# Side-chain substitutions in an antibody Fv designed against an ArsR family transcriptional regulator

The starting design was an antibody Fv whose loops sat against the β-strands of an ArsR family transcriptional regulator and reached onto a neighbouring helix. All structures and effects on binding described here were inferred by computation, and none was observed experimentally.

Target sequence: MSLDLPDTHRTAPEATPVPPERMVAQAQAAAGFLKALSHEGRLMILCHLSNGERSVTELETLLSTRQAAVSQQLARLRQDGLVSARREGKTIWYSIADPKVSRAVAMLYDMFCRP

Starting design: VH: EVQLVESGGGLVQPGGSLRLSCAASGFTISDDIMNWVRQAPGKGLEWVGEIFNEAGGETTHYAESVKGRFTISRDDSKNSLYLQMNSLKTEDTAVYYCAREKLYNPYKGKPPEDEAPWGQGTTVTVSS VL: DIVMTQTPLSLSVTPGQPASISCKSSQSLLTRRGKSSLNWVLQKPGQSPQRLIYEASNRDSGVPDRFSGSGSGTDFTLKISRVEAEDVGVYYCMQTYDPLTFGQGTKLEIK

Predicted starting complex, target first:
């Protein structure tokens, strides 16, 4: 079995390995993303936002919880760049800002919510 | 009584700094977008900037003429809005007003019809 | 930035006669709620601004019924059916769709 990638010898390092410094940074970014998702309330918020834009009051209603608690979880998600807010008249709408969220939510739904 | 009261205006030299306050009473600002609006002598109304409520992340936006020099903040526990003005220019001479924008709650019925009236404003004069 | 254009910029009206002010926005102000985020604000001489009309056509509390607003989307009109001496001042249209911007103002005077 040949594992000889398009590597050639002279200046072509094998599969151009990721430098150690870059590998650490990528792991830190992935861990941060996972930490942002590792909260029941934040996962529920992201699940609802995967179906479209929602206001804070709409999220409060869908989650049957107080606005202050929703606001706190949204603050964490904003800080991590996973959601963004925009105004339209007298309403502030939240939406997914990071496409990785939709993939992660779909994966988790597949793992835990399918019989 | 529903009120907005601006304060902190005064005379300042170009390049100086000044901090304006807006105190709300008769309602709480915690669920509102708050704005600063100004009016130079003999001129029309000009939006200065906004700050979202906590649910909106207290996100701020500014007019180009003040971006980088002015900072809006809020303290919902004191029911107050602030405008920090740095690197002041003579063009910043104006009466400054704070203005409430009450956000809608589409799941709990219509918001109240009335918003807080505008206050009397506070005068900032930037002059040598 | 949403640009608001008012016409006329000045009106001189005989008491008891009607007045009409037009406001046009550079973008639609219609929200998904079906309401236009357009307000009319009056600043009487020596006073702070006060809102007269919100959501294009709703009068604020205490505003006389001789004031009416109409329009949707980008074209709006404020009408005063019979101008009175107390109506003098500068009228601004103000959009609150994103963020706040004002027309240039229309100064209303009595002949």
């Amino acid at each position: 079995m040949s594992l000889d990638l398009p590597d050639t010898h002279r200046t072509a390092p094998e599969a151009t390995p990721v430098p150690p410094e870059r590998m650490v940074a990528q792991a830190q970014a992935a861990a941060g993303f996972l930490k942002a998702l590792s909260h029941e309330g934040r996962l529920m918020i992201l699940c609802h936002l995967s179906n479209g834009e929602r206001s804070v009051t709409e999220l409060e209603t869908l989650l049957s919880t107080r606005q202050a608690a929703v606001s706190q979880q949204l603050a964490r998600l904003r800080q991590d760049g996973l959601v963004s807010a925009r105004r339209e008249g007298k309403t502030i709408w939240y939406s997914i800002a990071d496409p990785k969220v939709s993939r992660a939510v779909a994966m988790l739904y597949d793992m835990f919510c399918r019989p | 009584e529903v009120q907005l009261v601006e304060s902190g205006g005064g005379l300042v030299q170009p390049g100086g700094s000044l901090r304006l306050s807006c105190a709300a009473s008769g309602f709480t600002i915690s669920d509102d977008i708050m704005n600063w609006v100004r009016q130079a002598p003999g001129k029309g109304l000009e939006w200065v900037g906004e700050i979202f409520n906590e649910a909106g992340g207290e996100t701020t936006h500014y007019a180009e003429s003040v971006k980088g020099r002015f900072t809006i903040s809020r303290d919902d526990s004191k029911n107050s809005l602030y405008l920090q003005m740095n690197s002041l220019k003579t063009e910043d001479t104006a009466v400054y007003y704070c203005a409430r924008e009450k956000l809608y709650n589409p799941y709990k019925g219509k918001p109240p019809e009335d918003e807080a009236p505008w206050g009397q404003g506070t005068t900032v004069t930037v002059s040598s | 930035d949403i640009v608001m254009t008012q016409t006329p910029l000045s009106l001189s009206v005989t008491p008891g006669q009607p007045a009409s002010i037009s406001c046009k926005s550079s973008q639609s102000l219609l929200t998904r709620r079906g309401k236009s985020s357009l307000n009319w604000v009056l600043q009487k001489p020596g006073q702070s601004p006060q809102r007269l009309i919100y959501e294009a056509s709703n009068r604020d509390s205490g505003v006389p019924d001789r004031f009416s607003g109409s329009g949707s989307g980008t074209d709006f009109t404020l009408k005063i059916s019979r101008v009175e001496a107390e109506d003098v001042g500068v009228y601004y249209c103000m959009q609150t769709y994103d963020p706040l911007t004002f027309g240039q103002g229309t100064k209303l005077e009595i002949k």

Residues are numbered sequentially along each chain, without an antibody numbering scheme. The site centred on a target hairpin running from Ala85 to Tyr94 and turning at Gly89 and Lys90. Heavy Glu50 and Glu101 formed salt bridges with target Arg87, while heavy Ile33, Phe52 and Leu103 gathered around target Ile92. Heavy Tyr104 and light Tyr97 made main-chain hydrogen bonds with the turn, and light Arg32 paired with target Glu53 and Glu88.

## 1. Light Asp98

The first trial put serine in place of light Asp98, a CDR-L3 residue that lay against target Arg87. The substitution was predicted to be neutral, and the starting design remained the parent sequence. Serine only grazed the arginine, while heavy Phe52 gained contact with target Arg86. With heavy-chain glutamates already pairing with Arg87, the aspartate's charge was probably dispensable.

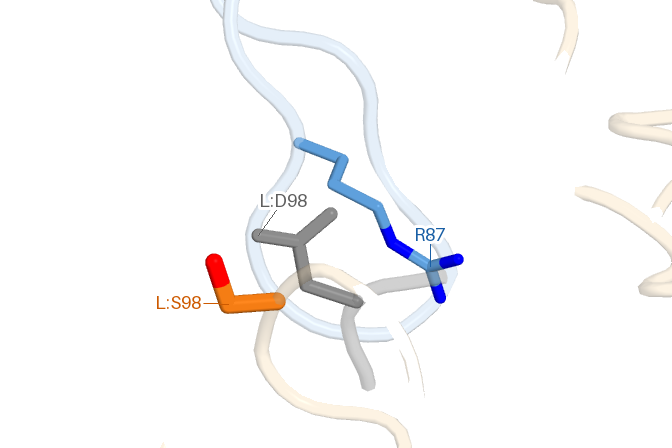
Serine in place of light Asp98 beside target Arg87, with the old side chain in gray, the new one in orange and target residues in blue. The close-ups each come from a single predicted structure, whose polar contacts are dashed; only those that persist from model to model count as bonds in the text.

## 2. Heavy Phe52

Tryptophan was tried in place of heavy Phe52, whose ring rested on target Arg87 and Ile92 from CDR-H2. This variant was predicted to bind better and became the parent sequence. Tryptophan touched the same residues and also target Ala85 and Arg86, suggesting that the larger indole covered the strands more fully. Nearby contacts shifted too: heavy Glu54 met target Ser71, and heavy Ala55 moved from target Val56 to Glu60.

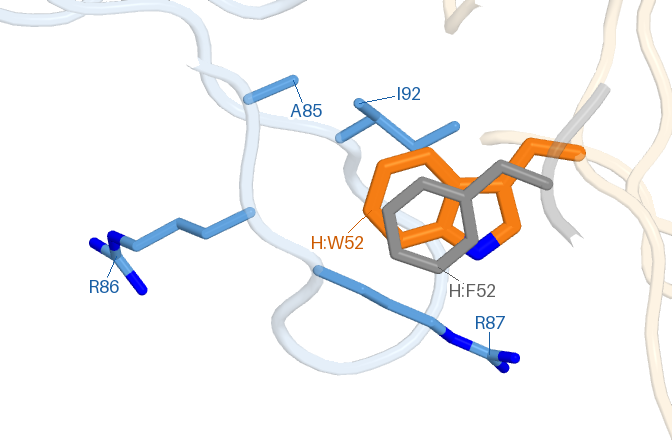
Tryptophan in place of heavy Phe52, with target Ala85, Arg86, Arg87 and Ile92.

## 3. Heavy Tyr104

Proline was introduced in place of heavy Tyr104 in CDR-H3. The tyrosine had leaned on target Lys90, shared a main-chain hydrogen bond with it, and made a backbone hydrogen bond to target Thr57. The predicted effect was strongly negative, and the parent sequence was kept. No reliable bound arrangement emerged. Proline lacks an amide hydrogen and restricts the backbone, so it may have disrupted pairing with the turn, although loss of the aromatic ring could also have mattered.

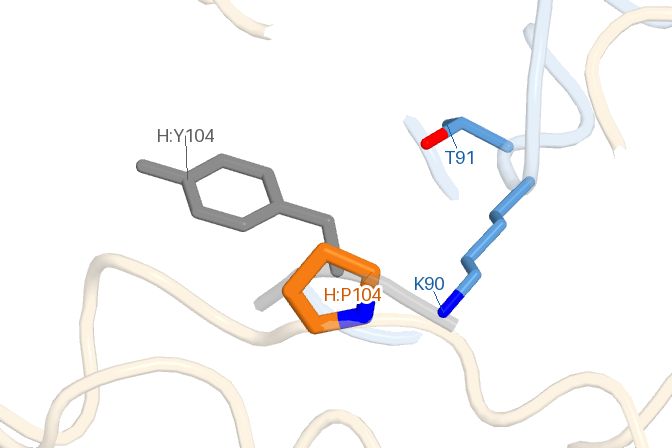
Proline in place of heavy Tyr104, with target Lys90 and Thr91.

## 4. Heavy Asn105

This trial put phenylalanine in place of heavy Asn105, which contacted Thr57 and hydrogen-bonded to Thr61 on the target helix. Predicted to be deleterious, the substitution was dropped. The ring still touched Thr57 but could not supply the hydrogen bond, and heavy Tyr107 lost contact with target Glu58 and Leu62. A compact polar residue appeared to suit this edge of CDR-H3 better.

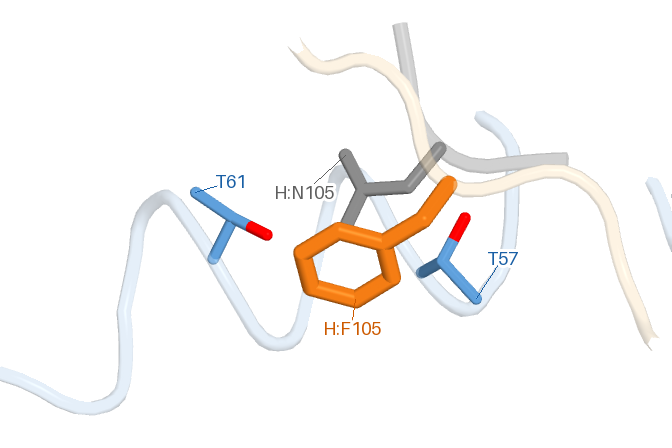
Phenylalanine in place of heavy Asn105, with target Thr57 and Thr61.

## 5. Heavy Ile33, Glu54 and Asn105

The heavy chain received tryptophan in place of Ile33, phenylalanine in place of Glu54 and glutamine in place of Asn105. Ile33, in CDR-H1, had touched target Arg87 and Ile92, Glu54 had touched target Ser71, and Asn105 had engaged target Thr57 and Thr61. The combination was predicted to bind far worse and was discarded. It could not be placed confidently on the target. Every side chain had grown, making crowding plausible, but no single substitution could be blamed.

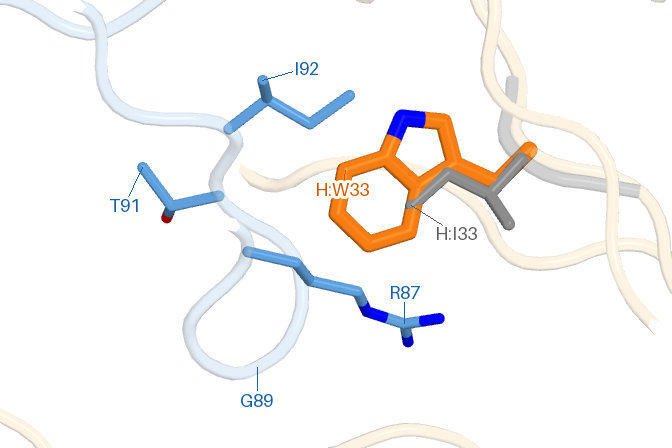
Tryptophan in place of heavy Ile33, laid onto the earlier design's pose, with target Arg87, Gly89, Thr91 and Ile92.

## 6. Heavy Ile33, Tyr104 and Glu115

Here the heavy chain carried valine in place of Ile33, glutamate in place of Tyr104 and aspartate in place of Glu115. Ile33 had contacted target Arg87 and Ile92, Tyr104 had engaged target Thr57 and Lys90, and Glu115 had formed a salt bridge with that lysine. Together they were predicted to be strongly deleterious, so the parent sequence stood. There was no dependable complex to explain the result. Shorter side chains and a missing ring may have loosened the fit around the hairpin.

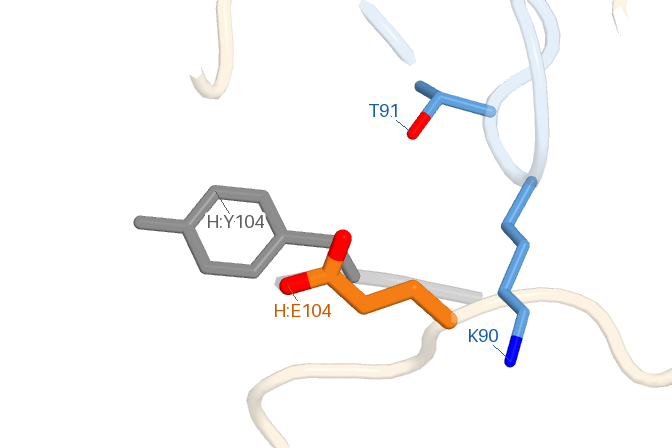
Glutamate in place of heavy Tyr104, with target Lys90 and Thr91.

## 7. Heavy Glu113, light Ser37 and light Asp98

This trial combined aspartate in place of heavy Glu113, glutamine in place of light Ser37 and serine in place of light Asp98. Glu113, in CDR-H3, had no persistent target contact. Ser37, in CDR-L1, only brushed target Gly89, as Asp98 did target Arg87. The predicted effect was positive, and all three entered the parent sequence.

Light Gln37 now rested against Gly89, while the other two positions gained no contacts. Heavy Glu101 reached target Lys90, and light Tyr97 lost its hydrogen bond to target Glu88. Glutamine's longer reach offered one possible explanation, but its contribution was not isolated.

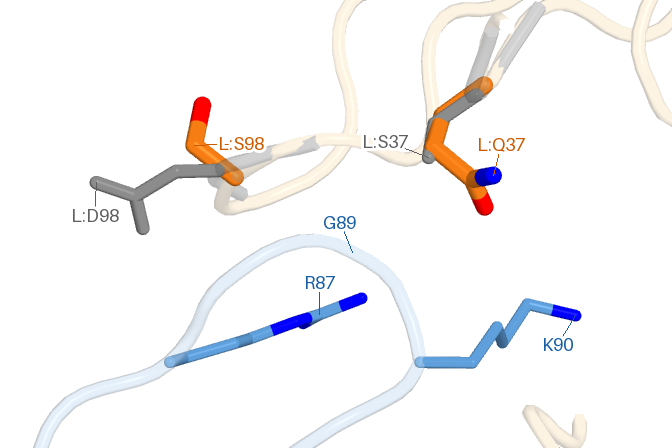
Glutamine in place of light Ser37 and serine in place of light Asp98, with target Arg87, Gly89 and Lys90.

## 8. Light Thr31

Aspartate was tried in place of light Thr31, which sat against target Glu88 from CDR-L1. Predicted binding was essentially unchanged, and the parent sequence was retained. The aspartate made no lasting contact. Light Gln37 also lost target Gly89, heavy Glu101 lost target Lys90, and light Thr96 lost its backbone hydrogen bond to target Arg87. The contacts did not explain why these losses were tolerated.

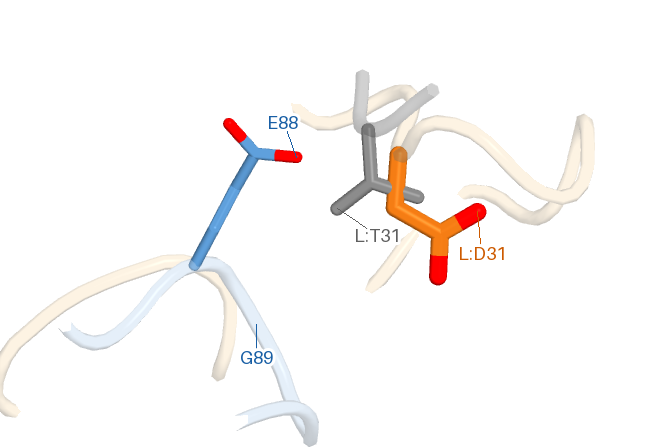
Aspartate in place of light Thr31, with target Glu88 and Gly89.

## 9. Heavy Gly56

Asparagine was introduced in place of heavy Gly56, a CDR-H2 residue in marginal contact with target Val56, Arg78, Ile92 and Tyr94. The substitution was predicted to be beneficial and was carried forward. Asparagine settled against Ile92 and Tyr94, hydrogen-bonded to the latter, and made a backbone hydrogen bond to Arg78. Heavy Thr59 also gained a hydrogen bond to that arginine. Filling this space with a polar side chain probably outweighed the contacts lost between heavy Ile33 and target Ile92, and between heavy Trp52 and target Arg86.

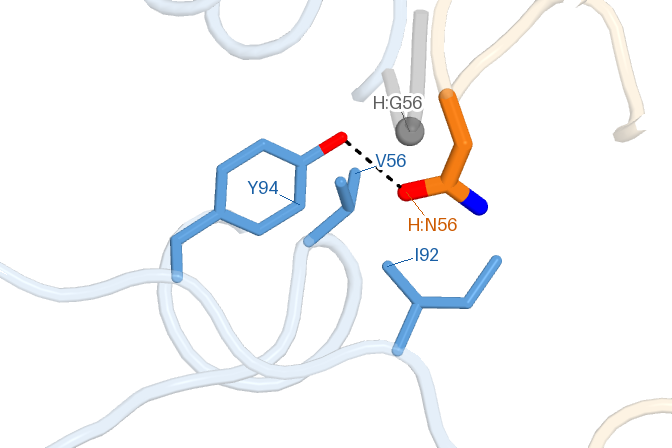
Asparagine in place of heavy Gly56, with target Val56, Ile92 and Tyr94.

## 10. Heavy Leu103

This trial put asparagine in place of heavy Leu103, which lay against target Lys90 and Ile92 from CDR-H3. The variant was predicted to bind much worse, and leucine stayed. Asparagine merely skimmed target Lys90 and Thr91 and no longer reached Ile92. The isoleucine and the lysine's hydrocarbon stem likely formed a nonpolar patch that an amide matched poorly.

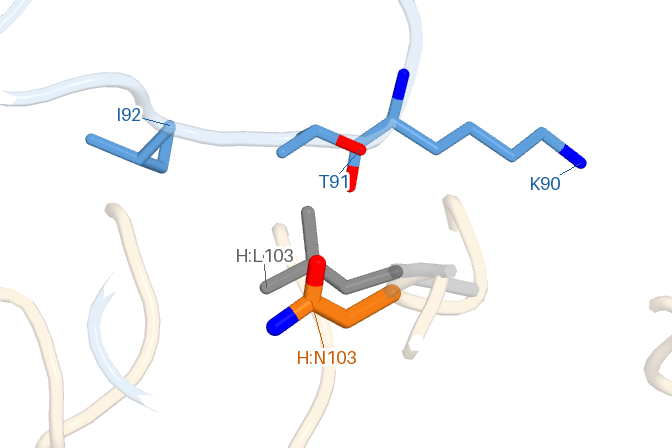
Asparagine in place of heavy Leu103, with target Lys90, Thr91 and Ile92.

## 11. Light Arg33

Phenylalanine was tried in place of light Arg33, a CDR-L1 residue hydrogen-bonded to target Thr91. The predicted effect was neutral, leaving the parent sequence unchanged. The ring instead met target Trp93, and heavy Tyr107 lost contact with target Thr61. Aromatic packing may have roughly compensated for the lost interactions.

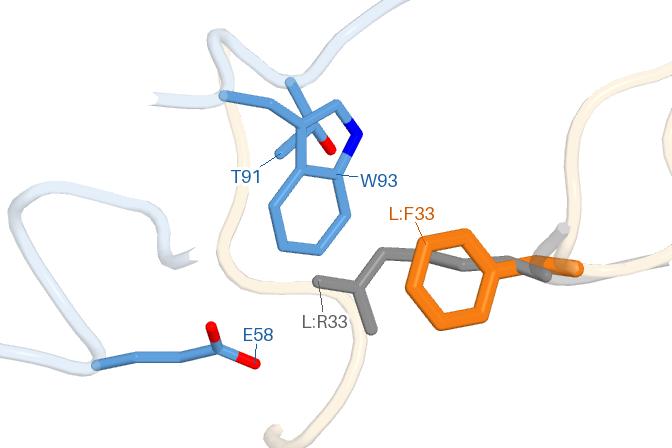
Phenylalanine in place of light Arg33, with target Glu58, Thr91 and Trp93.

## 12. Heavy Trp52

Methionine was introduced in place of heavy Trp52, which by then covered target Ala85 and Ile92. This was predicted to be deleterious, and tryptophan was kept. Methionine touched only Ile92, and heavy Asn56 and Thr59 lost their hydrogen bonds to target Arg78. Taken with the phenylalanine comparison, this suggested that the broad, rigid indole covered the strands best and might also support the rest of CDR-H2.

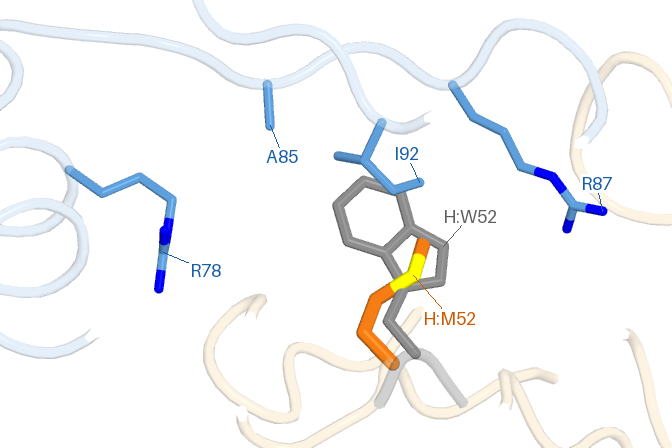
Methionine in place of heavy Trp52, with target Arg78, Ala85, Arg87 and Ile92.

## 13. Heavy Leu103

Glutamine was tried in place of heavy Leu103, the residue resting on target Lys90 and Ile92. Its predicted effect was strongly negative, and it was not adopted. Glutamine hydrogen-bonded to the Lys90 backbone but lost the leucine's packing. As with asparagine, an amide seemed unable to replace hydrophobic contact, even when it found a polar partner.

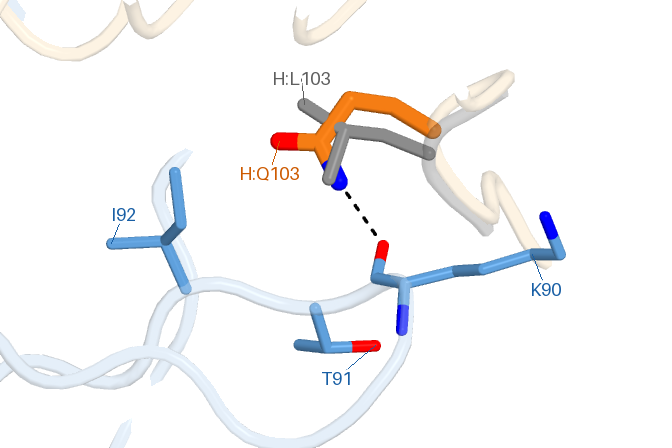
Glutamine in place of heavy Leu103, with target Lys90, Thr91 and Ile92.

## 14. Heavy Glu50, heavy Thr59 and light Thr31

This variant carried tyrosine in place of heavy Glu50 and tryptophan in place of heavy Thr59, both in CDR-H2, with histidine in place of light Thr31. The old residues had respectively provided a salt bridge to target Arg87, a hydrogen bond to target Arg78 and contact with target Glu88. It was predicted to bind far worse and was set aside.

Tyrosine scarcely reached Arg87. Tryptophan lay against Arg78 without hydrogen bonding, and heavy Asn56 lost its bond to that residue too. Histidine kept the Glu88 contact and added hydrogen bonds to its backbone and to target Thr91. The losses at the arginines probably outweighed these gains, although the effects were not separated.

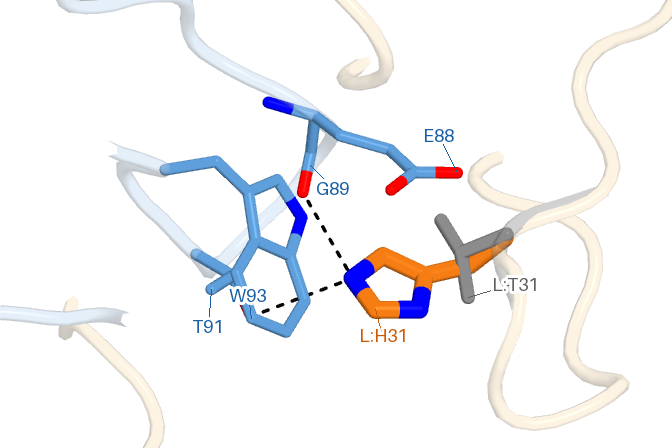
Histidine in place of light Thr31, with target Glu88, Gly89, Thr91 and Trp93.

## 15. Heavy Glu50, light Arg33 and light Gln37

This trial combined lysine in place of heavy Glu50, lysine in place of light Arg33 and leucine in place of light Gln37. These residues had respectively paired with target Arg87, hydrogen-bonded to target Thr91 and touched target Gly89. The set was predicted to be strongly deleterious, and the parent sequence was retained. No trustworthy binding geometry was obtained. Charge reversal beside Arg87 was a plausible cause, but the light-chain substitutions could have contributed.

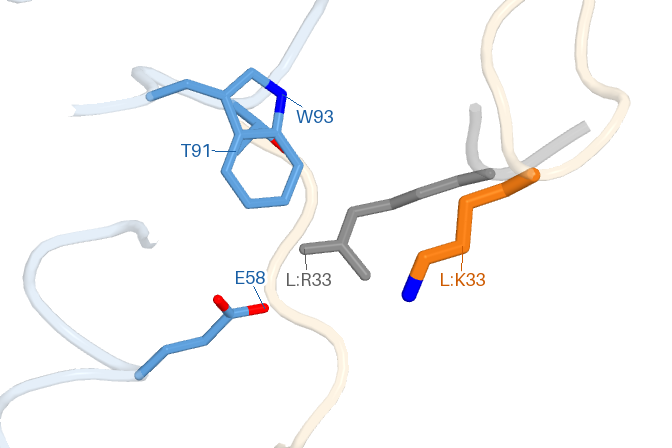
Lysine in place of light Arg33, laid onto the earlier design's pose, with target Glu58, Thr91 and Trp93.

## The final design and the target's preferences

The best design was the one produced in trial 9. It differed from the start by heavy Trp52, Asn56 and Asp113 and light Gln37 and Ser98, and was predicted to bind far better, with a confidently modelled interface.

Final design: VH: EVQLVESGGGLVQPGGSLRLSCAASGFTISDDIMNWVRQAPGKGLEWVGEIWNEANGETTHYAESVKGRFTISRDDSKNSLYLQMNSLKTEDTAVYYCAREKLYNPYKGKPPDDEAPWGQGTTVTVSS VL: DIVMTQTPLSLSVTPGQPASISCKSSQSLLTRRGKSQLNWVLQKPGQSPQRLIYEASNRDSGVPDRFSGSGSGTDFTLKISRVEAEDVGVYYCMQTYSPLTFGQGTKLEIK

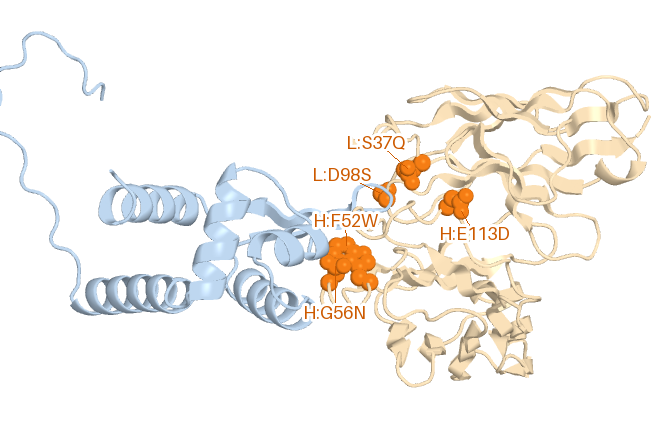
The whole final complex, with the target in pale blue, the binder in pale orange and side chains differing from the start as orange spheres.

The predictions favored a binder that covered target Ile92 with nonpolar side chains and supplied polar partners around it. Single substitutions gave the clearest support for a large aromatic at heavy 52, a hydrophobic leucine at heavy 103 and a hydrogen-bonding asparagine at heavy 56. Evidence for an acid at heavy 50 facing target Arg87, a small polar residue at heavy 59 facing target Arg78, and glutamine at light 37 rested on contacts and combined substitutions. Light 31, 33 and 98 each tolerated the replacement tried there alone.

The predictions argued against amides at heavy 103, smaller side chains at heavy 52, proline at heavy 104 where the backbone paired with the target's turn, and a bulky ring at heavy 105. Less directly, they also discouraged removing or reversing the charge at heavy 50.